User: The target is a JAB domain-containing protein from Bacteroidota.

Target sequence: MQSIKKVHYKKQAIEMFQSEIEKFEGLESGGVLIGHLEDDVLIIDKASNGGPNAVHEEFYFRADPNYIDMFIDMEIANSDCKLRYIGEWHTHPQIDPTPSDLDLQSLNEISESSGDFCILLIIGAINFQPKFFSKQAISIIKHVKERKFYLLKLNP

Starting nanobody, numbered sequentially along the chain: EVQLVESGGGLVQPGGSLRLSCAASGGISISDGMGWFRQAPGKEREFVAAIFGSGTRTAYADSVKGRFTISADNSKNTAYLQMNSLKPEDTAVYYCAKFSRFFKDDWGQGTLVTVSS

Backbone model:
Amino acid sequence: MQSIKKVHYKKQAIEMFQSEIEKFEGLESGGVLIGHLEDDVLIIDKASNGGPNAVHEEFYFRADPNYIDMFIDMEIANSDCKLRYIGEWHTHPQIDPTPSDLDLQSLNEISESSGDFCILLIIGAINFQPKFFSKQAISIIKHVKERKFYLLKLNP
Amino acid sequence: EVQLVESGGGLVQPGGSLRLSCAASGGISISDGMGWFRQAPGKEREFVAAIFGSGTRTAYADSVKGRFTISADNSKNTAYLQMNSLKPEDTAVYYCAKFSRFFKDDWGQGTLVTVSS
Repeated sequence: MQSIKKVHYKKQAIEMFQSEIEKFEGLESGGVLIGHLEDDVLIIDKASNGGPNAVHEEFYFRADPNYIDMFIDMEIANSDCKLRYIGEWHTHPQIDPTPSDLDLQSLNEISESSGDFCILLIIGAINFQPKFFSKQAISIIKHVKERKFYLLKLNP
Repeated sequence: EVQLVESGGGLVQPGGSLRLSCAASGGISISDGMGWFRQAPGKEREFVAAIFGSGTRTAYADSVKGRFTISADNSKNTAYLQMNSLKPEDTAVYYCAKFSRFFKDDWGQGTLVTVSS
């Protein structure tokens, strides 16, 4: 598989990020990312929320695992198996988007399961002023074979 | 490594029925995502049916809804495709697949189904 040069987030995914940030103001939120490859561009077609039993805290988020499993399976099936589980996303509403050690450990575990790569999107708090609409985000791609992390900016 | 073995293909008249089986080995549960695809001569492989969540969730292509039923027997680690009301258009090589949630899938060797008078 070629190295990923760019990540593109489709409208549904961006709308999910915005909706969760608004719903859980001040608390971490997140979910999973579903998408596909077009050449060296990773397309993120959809994002989930955390589900009904998710844990949302100021510095901690854990998705509802049963909800996440169902979401992934149904999105793969609904796309006639053309879309896949790409990785995860969550917010840092109280801090910048720097990944924690736990974030990186989780990304490594998912990457090993995929046998190729996965992505972690962290949306951090930088400018909480709505009229200036800037949030810093970090997309981290872990490639199992290259054993490297790549930082990509969110492309609105 | 997962090994998938299809069986149950053959010749059947229009309106007839067949049951395909897909036995999985290599220590992988069929409840992690199993499905059936088919490929007719000169066509691309197309989705037929999938089963997830230890048999609690299923999906079907529109062309087979109401005629085909996917099921699983976890004790035998085997998935089944019951094909009823078969039409000549169902003629294809049928493949079972173990879905990876990621970009890698495991495929069986295929079993031929021919629907003809």

Advisor: All structures and binding effects here are computer predictions, not measurements.

User: What happens on changing the binder's aspartate 105 to glutamate?

Advisor: Predicted binding is weaker. Asp105, in CDR3, forms a salt bridge with the target's Arg84, and the variant has no reliable pose. Glutamate keeps the charge but is one carbon longer, so this pairing may depend on reach as well as charge.

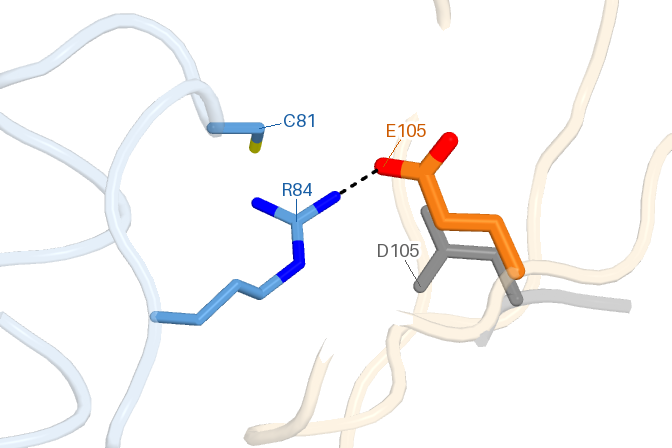
Aspartate 105 to glutamate near the target's Cys81 and Arg84, with the old side chain gray, the new one orange and target residues blue. The close-ups each come from a single predicted structure, whose polar contacts are dashed; the text follows the consensus of the predictions, so the two can differ.

User: What about phenylalanine 52 to serine with glycine 53 to isoleucine, in CDR2?

Advisor: The pair is predicted to diminish binding. Phe52 rests against Asp73 and Ala77 on a target helix, while Gly53 only grazes Asp73. The variant cannot be placed with confidence. Lost packing or added bulk could be responsible, but the two are not separated.

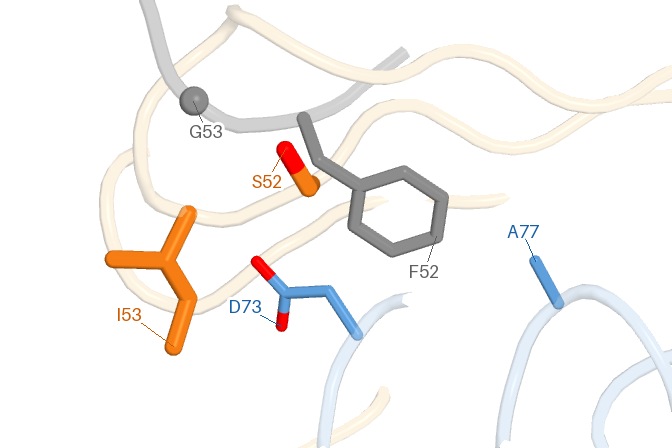
Phenylalanine 52 to serine and glycine 53 to isoleucine, with the target's Asp73 and Ala77.

User: And arginine 57 to glutamine, also in CDR2?

Advisor: This design is predicted to bind more weakly. Arg57 lies against the target's Met70 and forms a salt bridge with its Asp73. Neutral glutamine cannot keep that charge pair, and with the pose uncertain, there is no evidence that it offers anything in exchange.

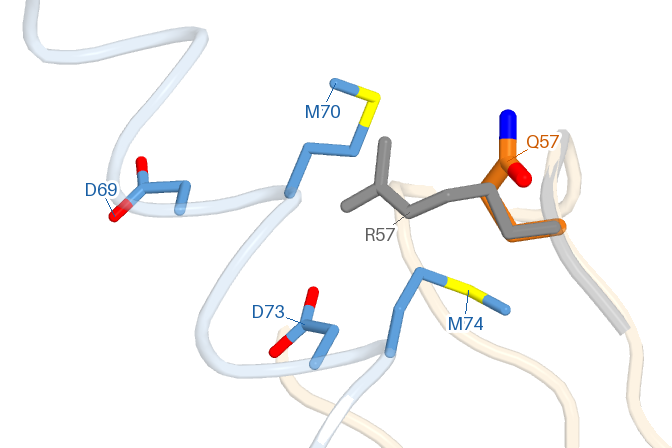
Arginine 57 to glutamine, overlaid on the earlier pose, near the target's Asp69, Met70, Asp73 and Met74.

User: How does arginine 57 to leucine compare?

Advisor: Predicted affinity is higher, and this becomes the working design. Leu57 gives up the salt bridge and the Met70 contact, settling against the target's Asp73, Met74 and Ala77. The charge is therefore dispensable. Leucine probably suits this partly nonpolar helix face in a way polar glutamine does not.

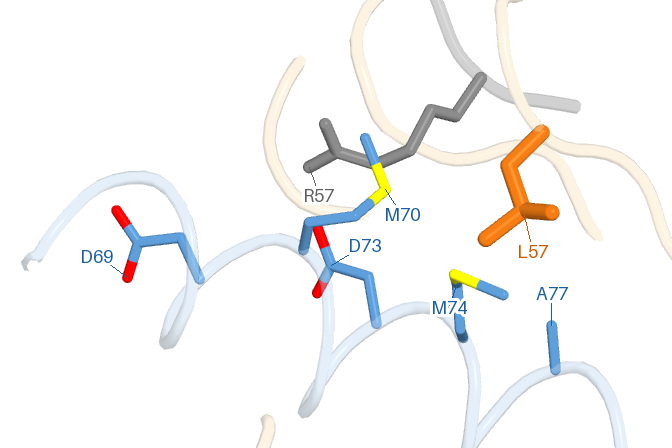
Arginine 57 to leucine, with the target's Met70, Asp73, Met74 and Ala77.

User: Suppose CDR3 takes phenylalanine 99 to tyrosine, serine 100 to threonine, phenylalanine 102 to proline and phenylalanine 103 to isoleucine.

Advisor: Predicted binding is much weaker, and no dependable pose emerges. In the working design, Phe99 touches the target's Cys81, while Ser100 and Phe102 make backbone hydrogen bonds to its Arg84. Phe102 also meets the target's Tyr85, Ile110, Ser113 and Ser114, and Phe103 its His36, Leu37, Arg84, Ile86 and Phe117. Losing two rings and adding a proline could disrupt this network, though no single mutation can be blamed.

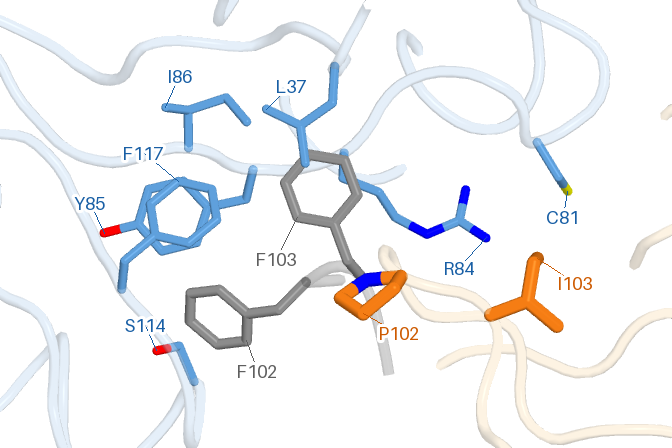
Phenylalanine 102 to proline and phenylalanine 103 to isoleucine, overlaid on the earlier pose, near the target's Arg84, Tyr85, Ile86 and Phe117.

User: What does aspartate 105 to leucine do?

Advisor: It is predicted to be very harmful. The variant's placement is unclear, but leucine cannot form a salt bridge with the target's Arg84. Together with the glutamate result, this suggests a need for a short acidic side chain.

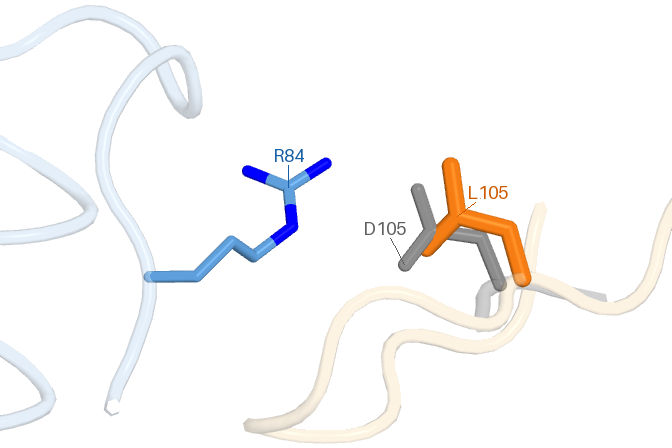
Aspartate 105 to leucine beside the target's Arg84.

User: And serine 100 to alanine?

Advisor: Predicted affinity is lower, with no trustworthy pose. Ser100 hydrogen-bonds to the target's Arg84 through its backbone, which alanine retains, so the contacts do not explain this. The hydroxyl might help shape CDR3.

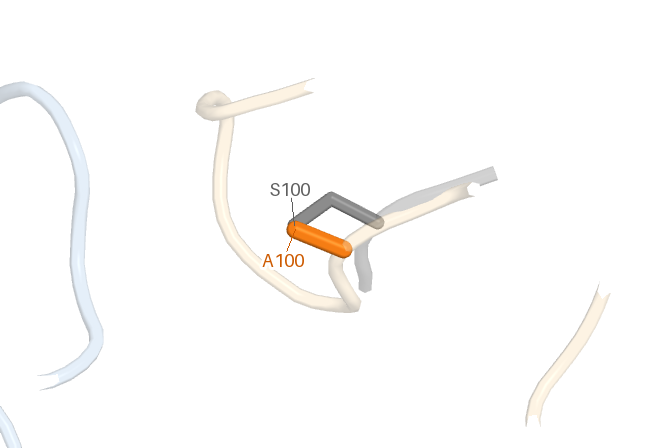
Serine 100 to alanine, with no target residue near enough to draw.

User: What about glycine 33 to leucine, glycine 53 to tryptophan, serine 54 to glycine and phenylalanine 99 to proline together?

Advisor: The combination is predicted to bind far more weakly. Of the original residues, only Phe99 makes a steady contact, with the target's Cys81, and the variant's pose is unresolved. Proline could distort CDR3, but the other mutations may also alter loop shapes.

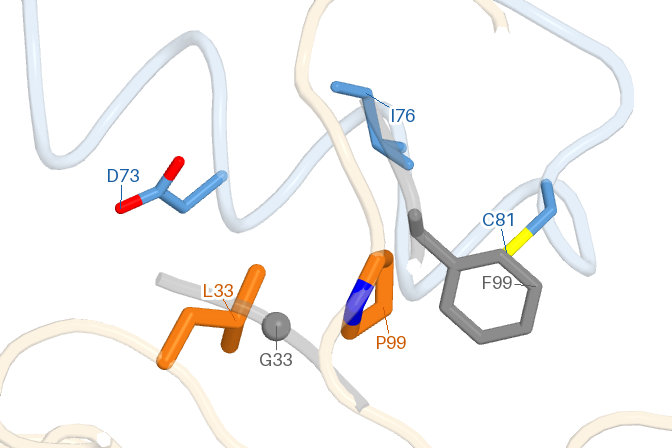
Phenylalanine 99 to proline and glycine 33 to leucine, near the target's Asp73, Ile76 and Cys81.

User: How do aspartate 32 to tyrosine and phenylalanine 103 to glycine fare?

Advisor: They are predicted to diminish binding, and the model is unsure where the variant sits. Asp32, in CDR1, merely brushes the target's Asp73, whereas Phe103 nestles among target strand residues including Leu37, Ile86 and Phe117. Removing that ring is the likelier cause, although it is not tested alone.

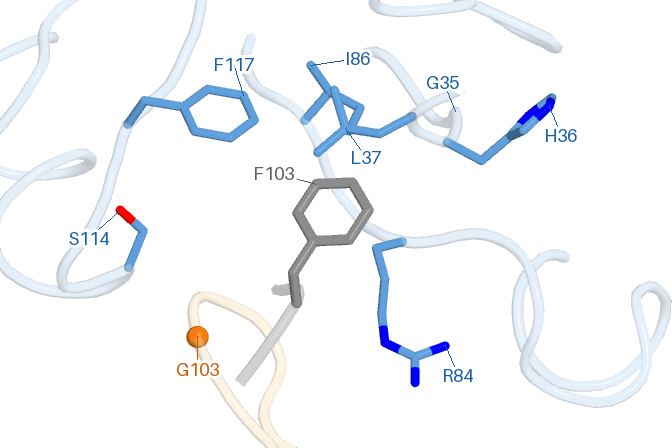
Phenylalanine 103 to glycine, overlaid on the earlier pose, with the target's His36, Leu37, Ile86 and Phe117.

User: And glycine 33 to phenylalanine with phenylalanine 99 to glutamine?

Advisor: This design is predicted to bind more tightly, so both mutations carry forward. Gly33, in CDR1, has no lasting contact, but Phe33 reaches the target's Ile76 and Cys81. Gln99 keeps its predecessor's contact with Cys81. The new ring plausibly covers exposed nonpolar surface, though the gain belongs to the pair.

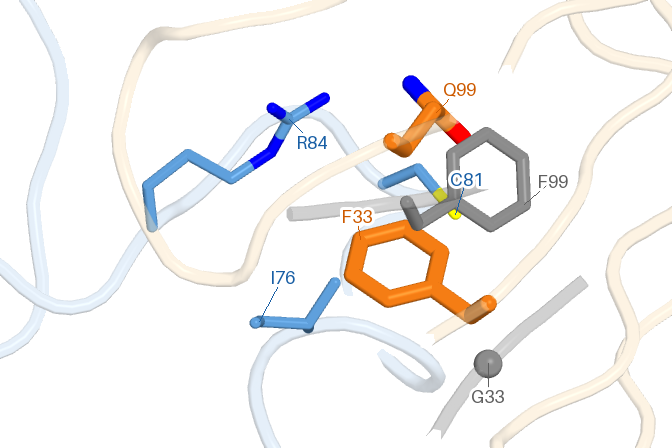
Phenylalanine 99 to glutamine and glycine 33 to phenylalanine, with the target's Ile76, Cys81 and Arg84.

User: What follows from phenylalanine 33 to methionine, leucine 57 to lysine, arginine 101 to valine and phenylalanine 102 to glutamine?

Advisor: Predicted affinity is far lower, and no convincing pose remains. Arg101, in CDR3, forms salt bridges with the target's Asp69 and Asp73, which valine cannot do. The other mutations replace side chains that lie on the target's Ile76, Met74 and Tyr85, respectively. Several losses may add up, but their shares are unknown.

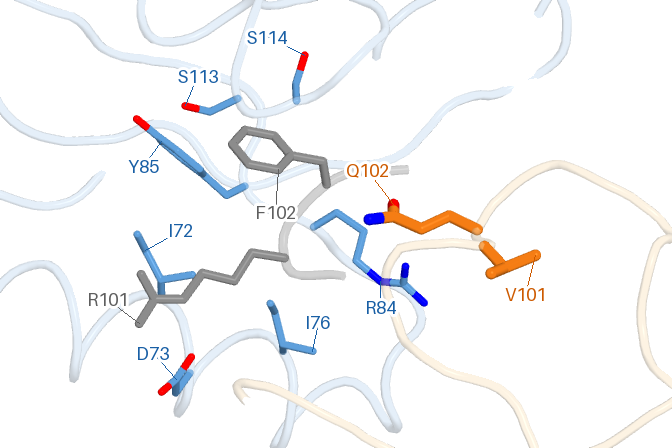
Arginine 101 to valine and phenylalanine 102 to glutamine, overlaid on the earlier pose, near the target's Ile72, Asp73, Tyr85 and Ser114.

User: What about lysine 104 to leucine, in CDR3?

Advisor: The mutation is predicted to diminish binding sharply. Lys104 makes only glancing contact with the target's Ser114, and the variant has no well-defined pose, so the contacts leave this large effect unexplained.

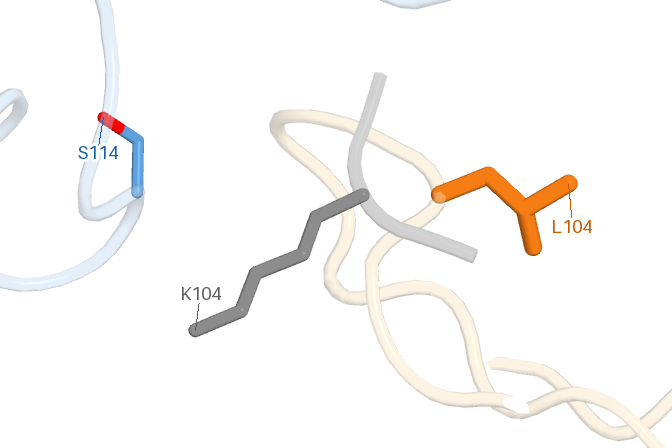
Lysine 104 to leucine beside the target's Ser114.

User: And phenylalanine 52 to leucine?

Advisor: Predicted binding is much stronger, making this the working design. Phe52 touches the target's Asp73, Ile76 and Ala77, while Leu52 touches only Asp73. However, the binder's Phe33 now also reaches Asp73 and Ala77, and its Arg101 trades packing against the target's Asp69 and Ile76 for Tyr85. The smaller leucine may give Phe33 room to settle onto the helix.

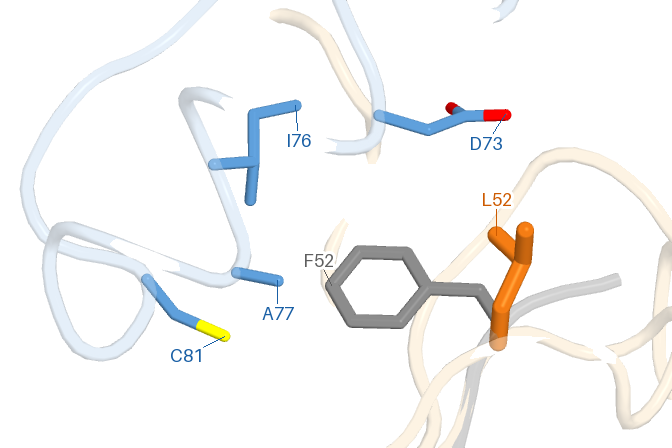
Phenylalanine 52 to leucine, with the target's Asp73, Ile76, Ala77 and Cys81.

User: How about glycine 55 to asparagine with glutamine 99 to leucine?

Advisor: Predicted affinity is about the same, and the working design stays as it is. Position 55, in CDR2, makes no steady contact either way. Leu99 meets the target's Cys81 just as Gln99 does, while the binder's Arg101 stops packing against the target's Tyr85. Position 99 seems to accept polar or nonpolar side chains.

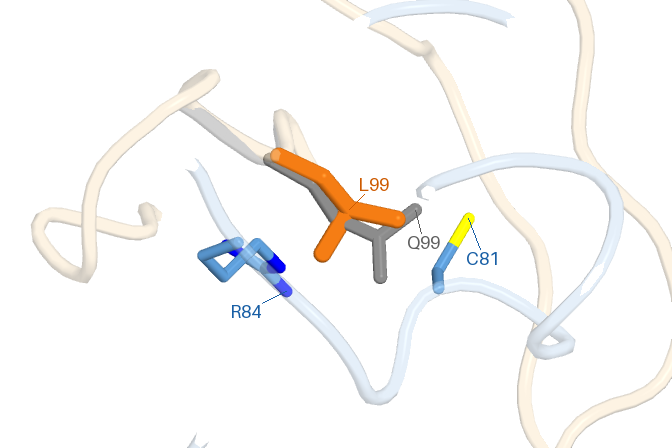
Glutamine 99 to leucine near the target's Cys81 and Arg84.

User: What happens with leucine 52 to phenylalanine and glutamine 99 to proline?

Advisor: This design is predicted to bind much more weakly and cannot be positioned reliably. Leu52 touches the target's Asp73, and Gln99 its Cys81. Restoring phenylalanine reverses a large predicted gain, perhaps by crowding the binder's Phe33, and proline may add backbone strain.

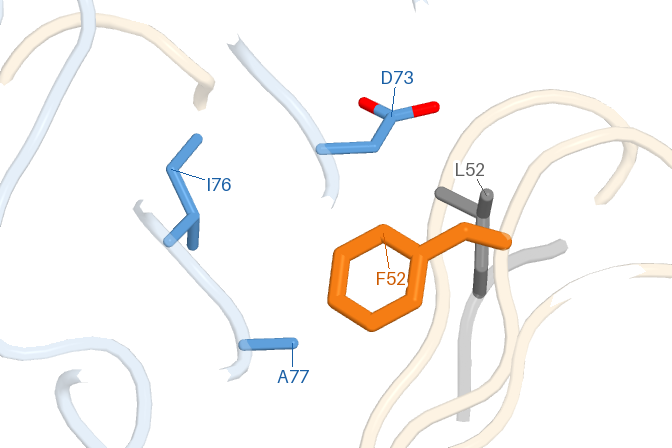
Leucine 52 to phenylalanine, with the target's Asp73, Ile76 and Ala77.

User: And isoleucine 30 to serine, serine 31 to threonine, glycine 53 to tryptophan and glutamine 99 to leucine?

Advisor: Together they are predicted to boost binding, and all four enter the working design. Positions 30, 31 and 53 make no steady target contact before or after, and Leu99 keeps the contact with the target's Cys81. Elsewhere, the binder's Lys104 gains contacts with the target's Gly115 and Asp116, while its Phe103 loses Leu37. The benefit may come indirectly from loop positioning, with no one mutation clearly responsible.

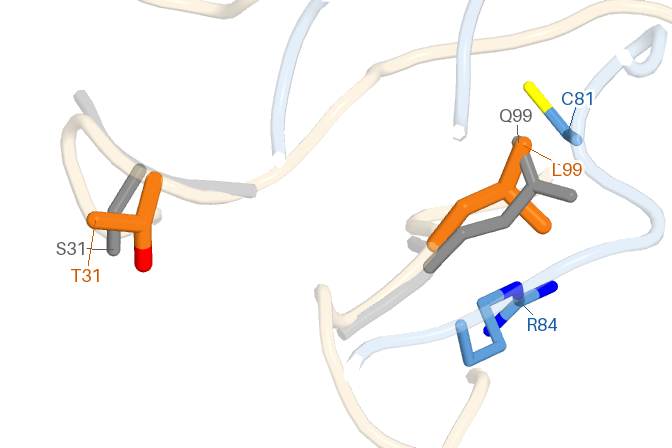
Glutamine 99 to leucine and serine 31 to threonine, with the target's Cys81 and Arg84.

User: What does arginine 101 to tyrosine do?

Advisor: Predicted binding is far weaker. Tyr101 still lies against the target's Ile72 and Tyr85 and keeps the backbone hydrogen bond to Tyr85, but the salt bridges with Asp69 and Asp73 disappear. The binder's Lys104 also loses its packing against the target's Gly115 and Asp116. Positive charge at 101 appears to supply what packing alone cannot.

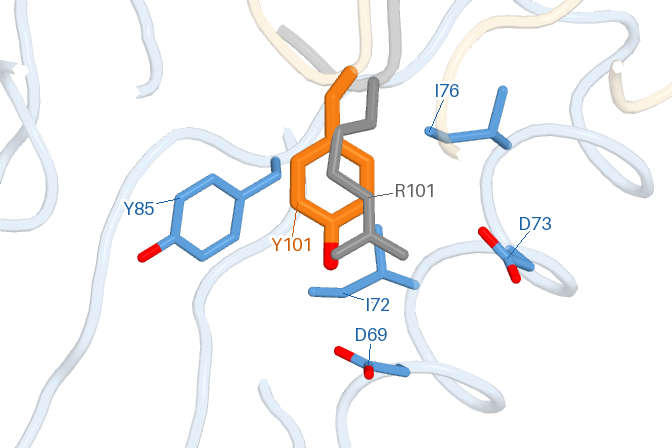
Arginine 101 to tyrosine, with the target's Asp69, Ile72, Asp73 and Tyr85.

User: Which design is best overall, and what does this target want from a binder?

Advisor: The best carries Ser30, Thr31, Phe33, Leu52, Trp53, Leu57 and Leu99. It has a confidently modelled interface and is predicted to bind much more tightly than the starting nanobody.

Its sequence is: EVQLVESGGGLVQPGGSLRLSCAASGGISSTDFMGWFRQAPGKEREFVAAILWSGTLTAYADSVKGRFTISADNSKNTAYLQMNSLKPEDTAVYYCAKLSRFFKDDWGQGTLVTVSS

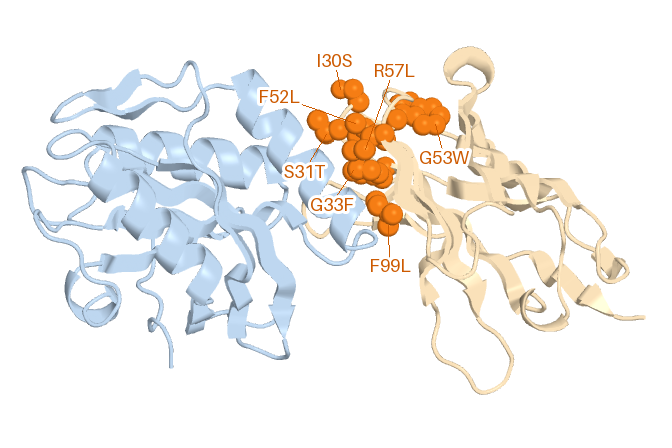
The final complex, with the target pale blue, the binder pale orange and side chains that differ from the start as orange spheres.

The predictions favor a CDR3 anchored by two charges: Arg101 facing the target's Asp69 and Asp73, and a short, acidic Asp105 facing its Arg84. Between them, binder residues 100 to 102 make backbone hydrogen bonds to the target's Arg84 and Tyr85. Ser100 and Lys104 are worth keeping, and so, on evidence from combined mutations only, are the rings of Phe102 and Phe103.

Against the target's helix from Asp73 to Ala77, the predictions favor well-fitted nonpolar side chains: Phe33, the smaller Leu52 alongside it, and Leu57. The target's Cys81 contacts the binder's Phe33, framework Phe47 and position 99, where glutamine or leucine serves.

They disfavor removing either anchoring charge, lengthening Asp105, placing glutamine at 57, or pairing phenylalanines at 33 and 52. Proline in CDR3 also looks risky, though it appears only alongside other mutations.